A binder for this site on proteasome subunit beta has two chemical jobs. It must satisfy the backbone hydrogen-bonding groups along the target's strands, and it must cover the largely nonpolar side chains around them. The starting minibinder places a strand between two target strands and rests its first and third helices on the neighboring surface. Nothing here has been assayed: all structures and effects on binding are computed predictions.

Target sequence: MECLIGIQGPDFVLVASDSGSGRSIIRMKDGYELTPHAAANFTRRNLADALRSSSAYQVNLLLAGYDDTEGPELYYMDWLASLQKIPFAAHGYGSFFSLSILDRYYKPGLSREEATELLKKCIEEVQRRFLVRLPDFFVRIVDKDGVHDVSIPSKS

Starting binder: NFIVAVSNYGSEDDSEKAELILQIVEYFILVAGYGPDNKEAKKILKKARKRAKKLGMEDFLDKAVNQ

Folding the sequences together gives this model.
């Protein structure tokens, strides 16, 4: 079972995924001009054609980046190729509980520490509701300086 | 710089399919940013084609990249 969580802050986007989810960091060289909006829309345009052609593969995707003008952006694309820019997202195992926590506690302007705590609340709620222990999450932040790994303490 | 994460609704081989989608998305982003002749974009496409062949998904890849 795969789990994705994305949280947009005022100057960053936090993306968390468990070991069962696919993830990639795409590092662009200096001097390129590609915004998160353009990247998301180009991806949707091209992938939608393949999905419409009777593909058996269904995918949900988070794309996070930092625009020099618009700041941090988080995009969600579902398996129907519907693209949305959103302040937070969750998909996969226990996503209804994660979204419930995000809906309740998310605020614009939350810090990286607050976003990390919010992520921990999501994980704890899923574990409590399903009476399971989830695997560790891989957590990354994209900001104006690039992509950074984040450590999540194993205990709150 | 971008983080891309993919999940799927799934069968037991979903992680291999997720990796193919990530390779395709990386290809799209590199092409959108640098153009279709970019060396890294060609490199990732070659890897994606290898994986698609392994998965029996070459038709999917071809439709996505119009090759």
């Amino acid at each position: 079972m795969e789990c994705l969580i994305g949280i947009q802050g005022p100057d960053f986007v936090l993306v968390a995924s468990d070991s069962g989810s696919g993830r990639s960091i795409i590092r662009m060289k200096d001097g390129y001009e590609l915004t998160p909006h353009a990247a998301a829309n180009f991806t949707r345009r091209n992938l939608a054609d393949a999905l419409r052609s009777s593909s058996a593969y269904q995918v949900n995707l988070l794309l996070a980046g930092y625009d020099d003008t618009e700041g941090p952006e988080l995009y969600y694309m579902d398996w129907l190729a519907s693209l949305q820019k959103i302040p937070f997202a969750a998909h996969g195992y226990g996503s209804f509980f994660s979204l419930s926590i995000l809906d309740r506690y998310y605020k614009p302007g939350l810090s990286r520490e607050e976003a990390t705590e919010l992520l921990k609340k999501c994980i704890e709620e899923v574990q409590r509701r399903f009476l399971v222990r989830l695997p560790d999450f891989f957590v990354r932040i994209v900001d104006k300086d690039g992509v950074h790994d984040v450590s999540i303490p194993s205990k709150s | 710089n971008f983080i891309v994460a993919v999940s799927n609704y799934g069968s037991e081989d979903d992680s291999e399919k997720a990796e193919l989608i990530l390779q395709i998305v990386e290809y799209f982003i590199l092409v959108a940013g640098y153009g279709p002749d970019n060396k890294e974009a060609k490199k990732i496409l070659k890897k994606a084609r290898k994986r698609a062949k392994k998965l029996g998904m070459e038709d999917f890849l071809d439709k996505a990249v119009n090759q």

Each mutant is made from the working design, the best binder so far, and compared with it. Mutations are always in the binder.

## Mutant 1: two aromatic rings

In p.Glu26Trp + p.Met57Phe, the glutamate being replaced lies against target Ile26 and the methionine against target Tyr57. Predicted affinity is about the same, so neither mutation is kept. Each ring inherits its predecessor's partner, suggesting that the extra bulk finds little more to cover.

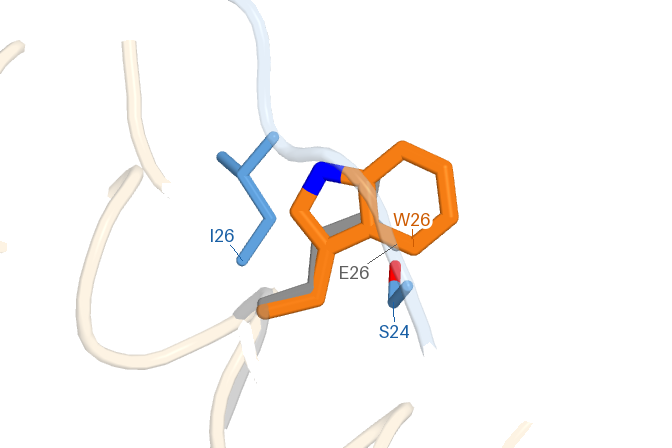
The p.Glu26Trp site beside target Ser24 and Ile26, with the old side chain gray, the new one orange and target residues blue. The close-ups each come from a single predicted structure, whose polar contacts are dashed; the discussion ignores those that don't recur across predictions.

## Mutant 2: positions 33 and 60

Next, p.Gly33Val + p.Phe60Tyr replaces a glycine that grazes target Met28, Tyr32 and Leu34, and a ring resting on target Ala50 and Leu51. Predicted binding is weaker, and the pair is dropped. The complex cannot be modelled reliably, so contacts offer no explanation.

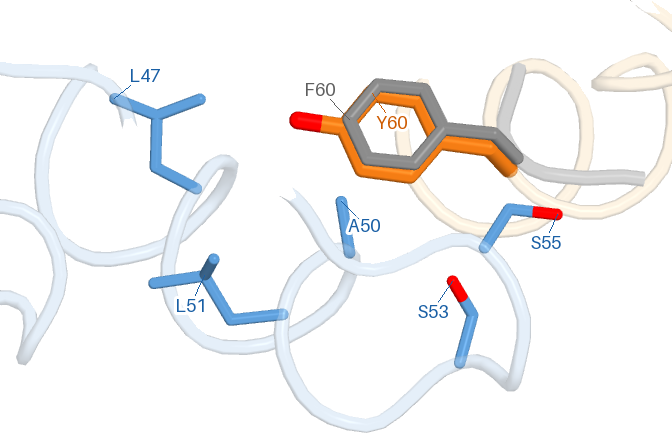
The p.Phe60Tyr site with target Leu47, Ala50 and Leu51.

## Mutant 3: the amino terminus

The mutation p.Asn1Gln lengthens a residue that touches target Gly146 and has a backbone hydrogen bond with target Tyr32. Predicted affinity hardly moves, and asparagine stays. Glutamine hydrogen-bonds to target Arg27 and the Val147 backbone, but such bonds may only replace ones made with water.

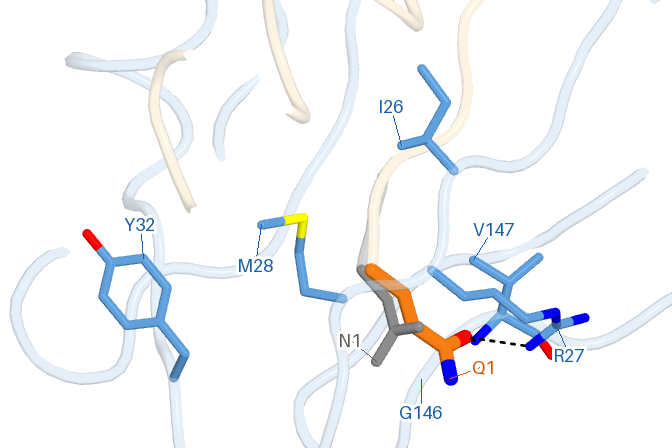
The p.Asn1Gln site with target Arg27, Tyr32, Gly146 and Val147.

## Mutant 4: the start of the strand

Before p.Phe2Met + p.Ile3Thr, the phenylalanine contacts a target patch including Met28, Pro36 and Leu63, while the isoleucine meets target Val15, Arg140, Ile141, Val142 and Val147. Predicted binding is similar, and the working design stands. Both replacements reach fewer side chains but preserve strand pairing. Threonine also bonds to the target Ser24 backbone, perhaps offsetting lost packing.

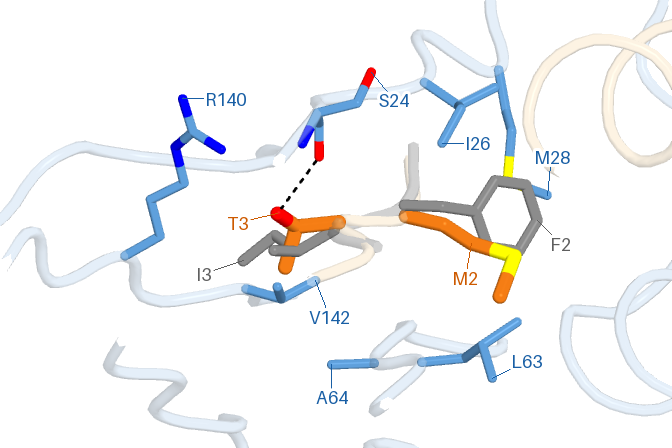
The p.Phe2Met + p.Ile3Thr sites with target Ser24, Met28, Leu63 and Val142.

## Mutant 5: along the first helix

Both residues changed by p.Lys17Leu + p.Ile21Val lean on target Tyr57. With predicted affinity essentially unchanged, neither mutation is adopted. Both new side chains reach target Val59 while binder Val6 loses it, so packing seems merely redistributed.

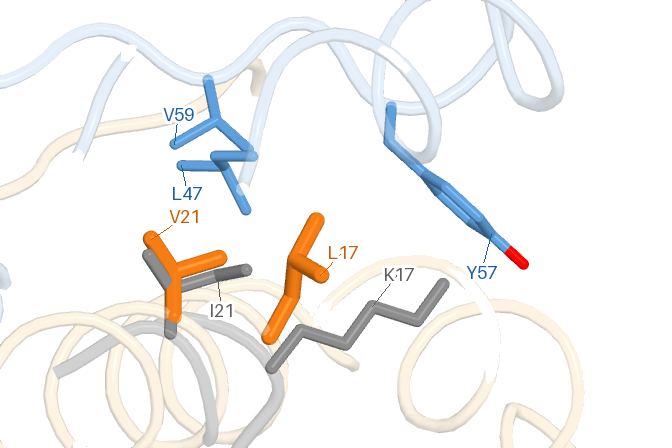
The p.Lys17Leu + p.Ile21Val sites with target Leu47, Tyr57 and Val59.

## Mutant 6: two hydroxyl groups

In p.Asn8Ser + p.Phe60Tyr, the original asparagine hydrogen-bonds with target Glu2 and Tyr57, and the phenylalanine covers target Ala50 and Leu51. Predicted binding stays level, and the pair is set aside. Serine loses the bond to target Tyr57, and tyrosine retains target Ala50. Since tyrosine is tolerated here, valine becomes the likelier culprit in mutant 2.

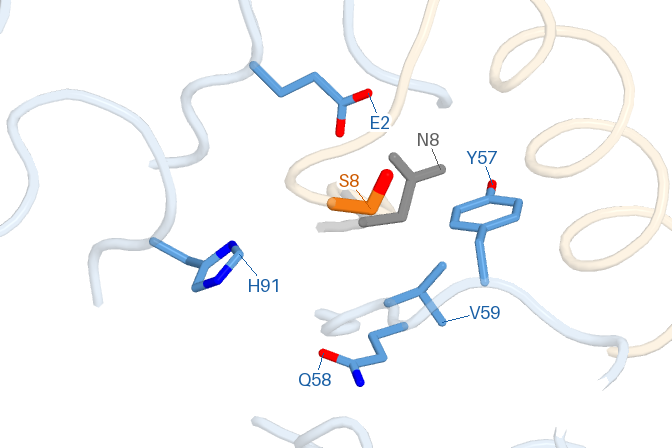
The p.Asn8Ser site with target Glu2 and Tyr57.

## Mutant 7: two tryptophans

With p.Asn1Trp + p.Val25Trp, large rings replace an asparagine beside target Tyr32 and Gly146 and a valine against target Thr43 and Leu61. Predicted affinity is lower, so both are discarded. Binder Trp1 moves to target Met28 and Pro36, and binder Trp25 reaches target Ser24, Ile26 and Leu63. Binder residues 2 to 4 each lose some packing, suggesting that the added bulk unsettles the strand.

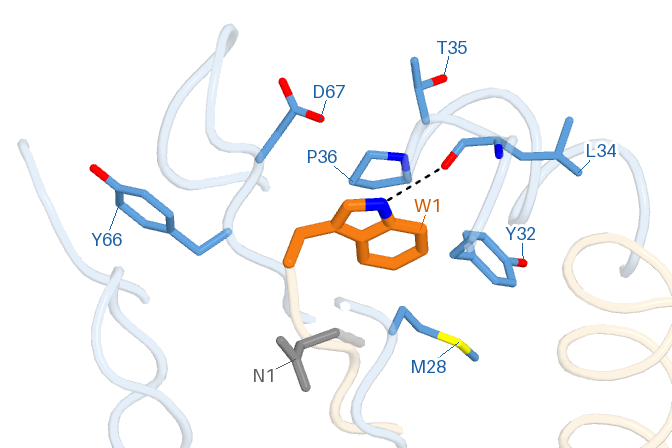
The p.Asn1Trp site with target Met28, Pro36 and Tyr66, the old binder overlaid on the new pose.

## Mutant 8: facing the target helix

The single mutation p.Phe28Ile removes a ring lying on target Phe42, Thr43, Asn46 and Leu47. Predicted binding is stronger, and this becomes the working design. Isoleucine keeps those partners except Leu47 and adds none, so contacts alone do not explain the gain. A smaller hydrophobic group may sit more comfortably between the helices.

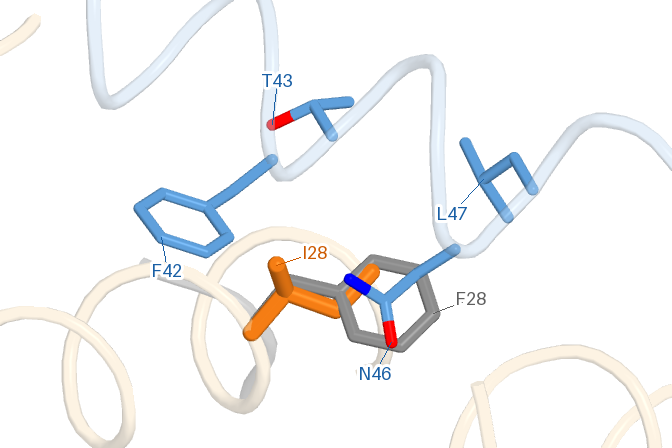
The p.Phe28Ile site with target Phe42, Thr43, Asn46 and Leu47.

## Mutant 9: leucine and methionine

In p.Asn8Leu + p.Leu22Met + p.Leu30Met, the outgoing asparagine bonds with target Glu2 and Tyr57, the first leucine covers target Gly22 to Ser24, and the second skims target Met28. Predicted affinity is little changed, and none is retained. Binder Leu8 trades hydrogen bonds for packing against target Val59, apparently an even exchange, while the methionines behave much like the leucines.

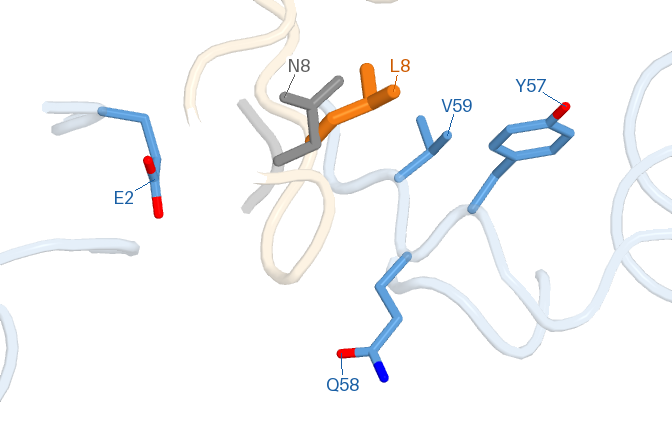
The p.Asn8Leu site with target Glu2, Tyr57 and Val59.

## Mutant 10: the end of the strand

The pair p.Asn8Val + p.Tyr9Glu replaces that same asparagine, bonded to target Glu2 and Tyr57, and a tyrosine that only brushes target Gln58. Predicted affinity is higher, and both are carried forward. Valine makes little contact, but binder Glu9 pairs its backbone with target Gln58 and hydrogen-bonds to target His91. Longer strand pairing may outweigh the repulsion of binder Glu9 and Asp14 by target Glu2, though neither mutation is tested alone.

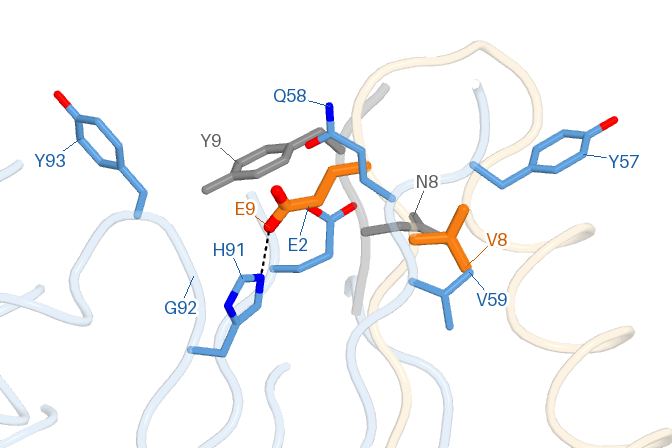
The p.Asn8Val + p.Tyr9Glu sites with target Glu2, Gln58 and His91.

## Mutant 11: three strand positions

The residues altered by p.Val6Ala + p.Ser7Leu + p.Glu9Ala pair with the backbones of target Gly22, Asn60 and Gln58, respectively. The result is weaker predicted binding, and the mutant is dropped. The three now pair with target Ser24, Leu62 and Asn60: the strand has slipped by two residues, and binder Phe2 loses target Ile26. Side chains probably help select the register, even though the backbone makes the bonds.

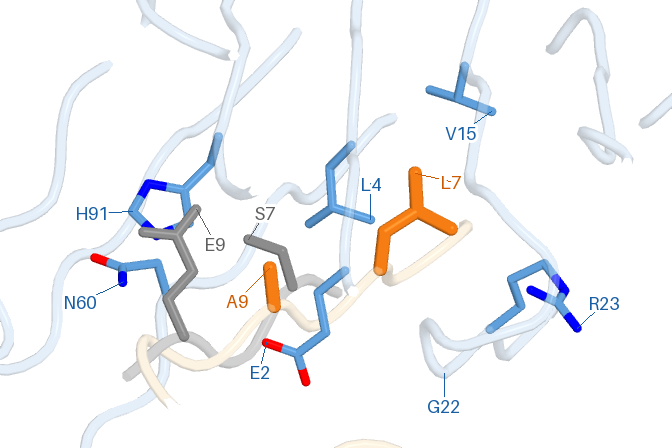
The p.Ser7Leu + p.Glu9Ala sites with target Leu4, Val15 and Asn60, the old binder overlaid on the new pose.

## Mutant 12: positions 14 and 24

In p.Asp14Glu + p.Ile24Gly, the aspartate starts near the like charge of target Glu2, and the isoleucine scarcely reaches target Leu47. Predicted binding is far weaker, and neither mutation is kept. The new residues make little or no target contact, the binder shifts, and its Phe2 separates from target Ile26. Glycine may destabilize the helix, although the glutamate could contribute.

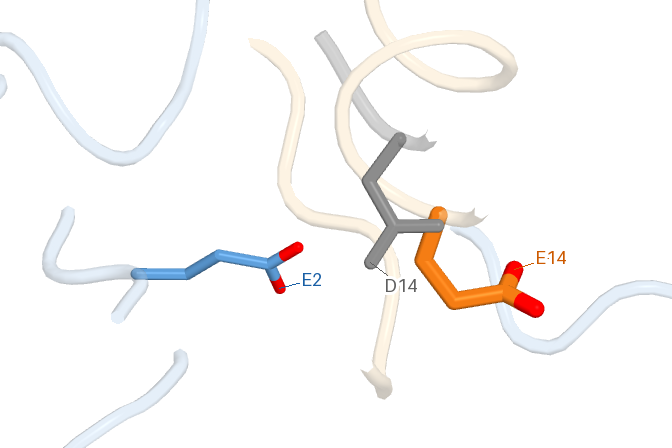
The p.Asp14Glu site with target Glu2.

## Mutant 13: three longer side chains

The combination p.Val6Gln + p.Asp14Glu + p.Gly33Leu changes a valine that pairs with target Gly22 and touches target Leu61, the aspartate near target Glu2, and the glycine beside target Leu34. Predicted affinity is much lower, so all are rejected. Leucine contacts target Leu34 and glutamine target Val59 and Leu61, but backbone pairing with target Gly22 and Gln58 disappears. A loosened strand is a plausible cause. Binder Glu14 also appears in mutant 12, so blame cannot be assigned to one mutation.

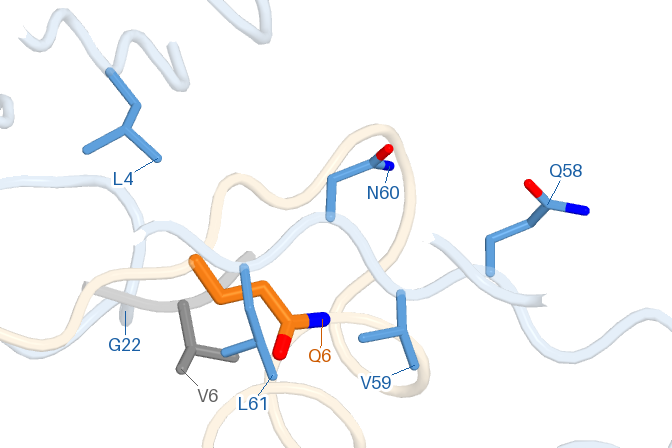
The p.Val6Gln site with target Gly22, Val59 and Leu61.

## Mutant 14: one methyl group

On its own, p.Gly33Ala enlarges the glycine that lightly touches target Met28, Tyr32 and Leu34. Predicted binding is stronger, and alanine joins the working design. Its contacts are nearly the same, so the gain may reflect alanine's preference for helices. Valine and leucine may be too large here, though both came with other mutations.

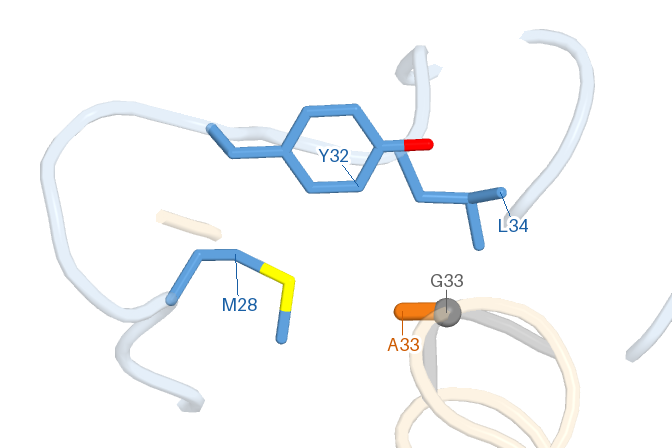
The p.Gly33Ala site with target Met28, Tyr32 and Leu34.

## Mutant 15: strand, loop and helix

In p.Phe2Val + p.Asn38Asp + p.Lys63Arg, the old ring spans a target patch including Ile26, Met28 and Pro36, the asparagine has no consistent partner, and the lysine rests on target Ala50 and Ser53. Predicted affinity is higher, and all three are adopted. Valine preserves pairing with target Ile26 and touches target Met28 and Leu63. Aspartate forms a salt bridge with target Lys29, while arginine forms one with target Asp49 and hydrogen-bonds to target Ser53. Complementary charges may explain the gain, but their share is not isolated.

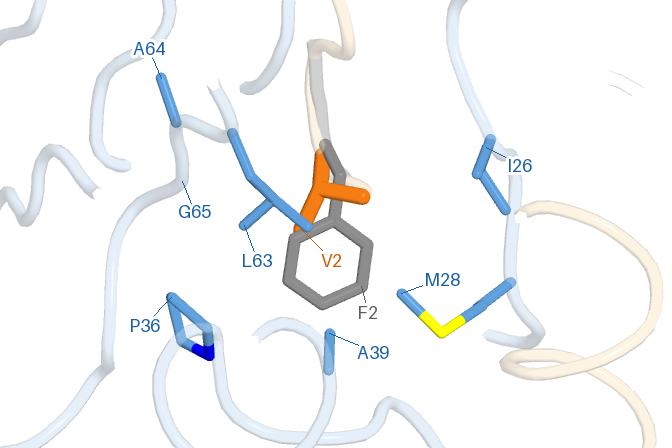
The p.Phe2Val site with target Ile26, Met28 and Leu63.

## Mutant 16: the middle of the strand

The mutation p.Val4His replaces a valine paired with target Ser24 and nestled among target Ile26, Leu61 and Leu63. Predicted binding is far weaker, so valine stays. Histidine touches target Ser24 but loses both the backbone bond and the nonpolar packing. Its larger, polar ring probably fits this hydrophobic space poorly.

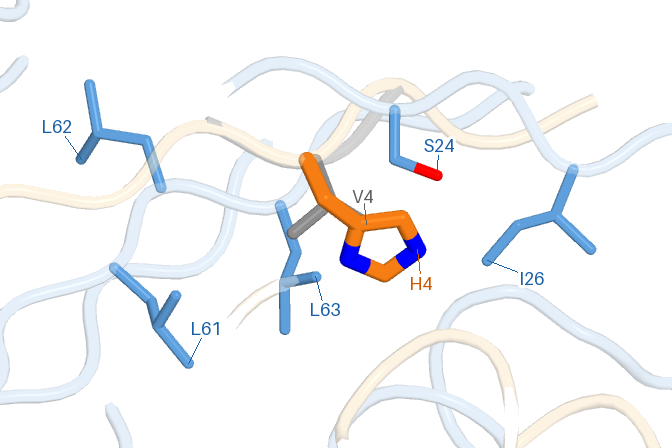
The p.Val4His site with target Ser24, Ile26, Leu61 and Leu63.

## What the target wants

The best design is mutant 15, with far higher predicted affinity than the start and a confidently modelled interface. It carries p.Phe2Val + p.Asn8Val + p.Tyr9Glu + p.Phe28Ile + p.Gly33Ala + p.Asn38Asp + p.Lys63Arg.

Final binder: NVIVAVSVEGSEDDSEKAELILQIVEYIILVAAYGPDDKEAKKILKKARKRAKKLGMEDFLDRAVNQ

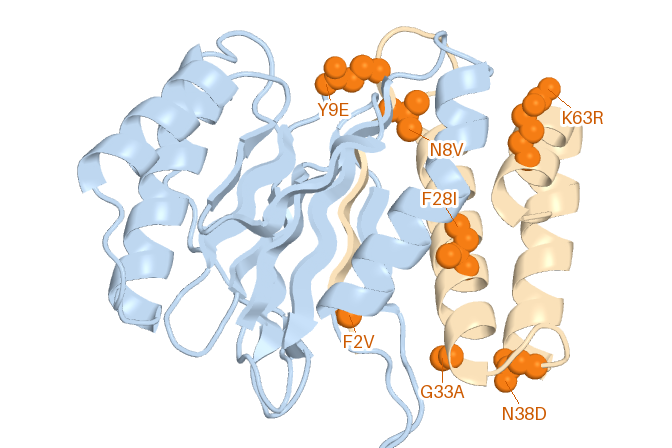
The whole final complex, with the target pale blue, the binder pale orange and side chains that differ from the start as orange spheres.

The predictions favor a binder strand paired in register from position 2 to position 9. Compact hydrophobic side chains at binder positions 2, 3, 4 and 6 supply packing, while binder Ser7 and Glu9 continue the pairing. On the binder's helices, they favor nonpolar Leu22, Val25, Ile28, Ile29 and Phe60, with a small alanine at 33 and Tyr34 bonding to the target loop. At the rim, the favored design sets an acid opposite target Lys29 and an arginine opposite target Asp49.

The clearest thing to avoid is histidine at binder position 4. Combined mutations also argue, less certainly, against tryptophans at 1 and 25, glutamine at 6, glutamate at 14, glycine at 24, bulky residues at 33, and strand sequences that shift the register.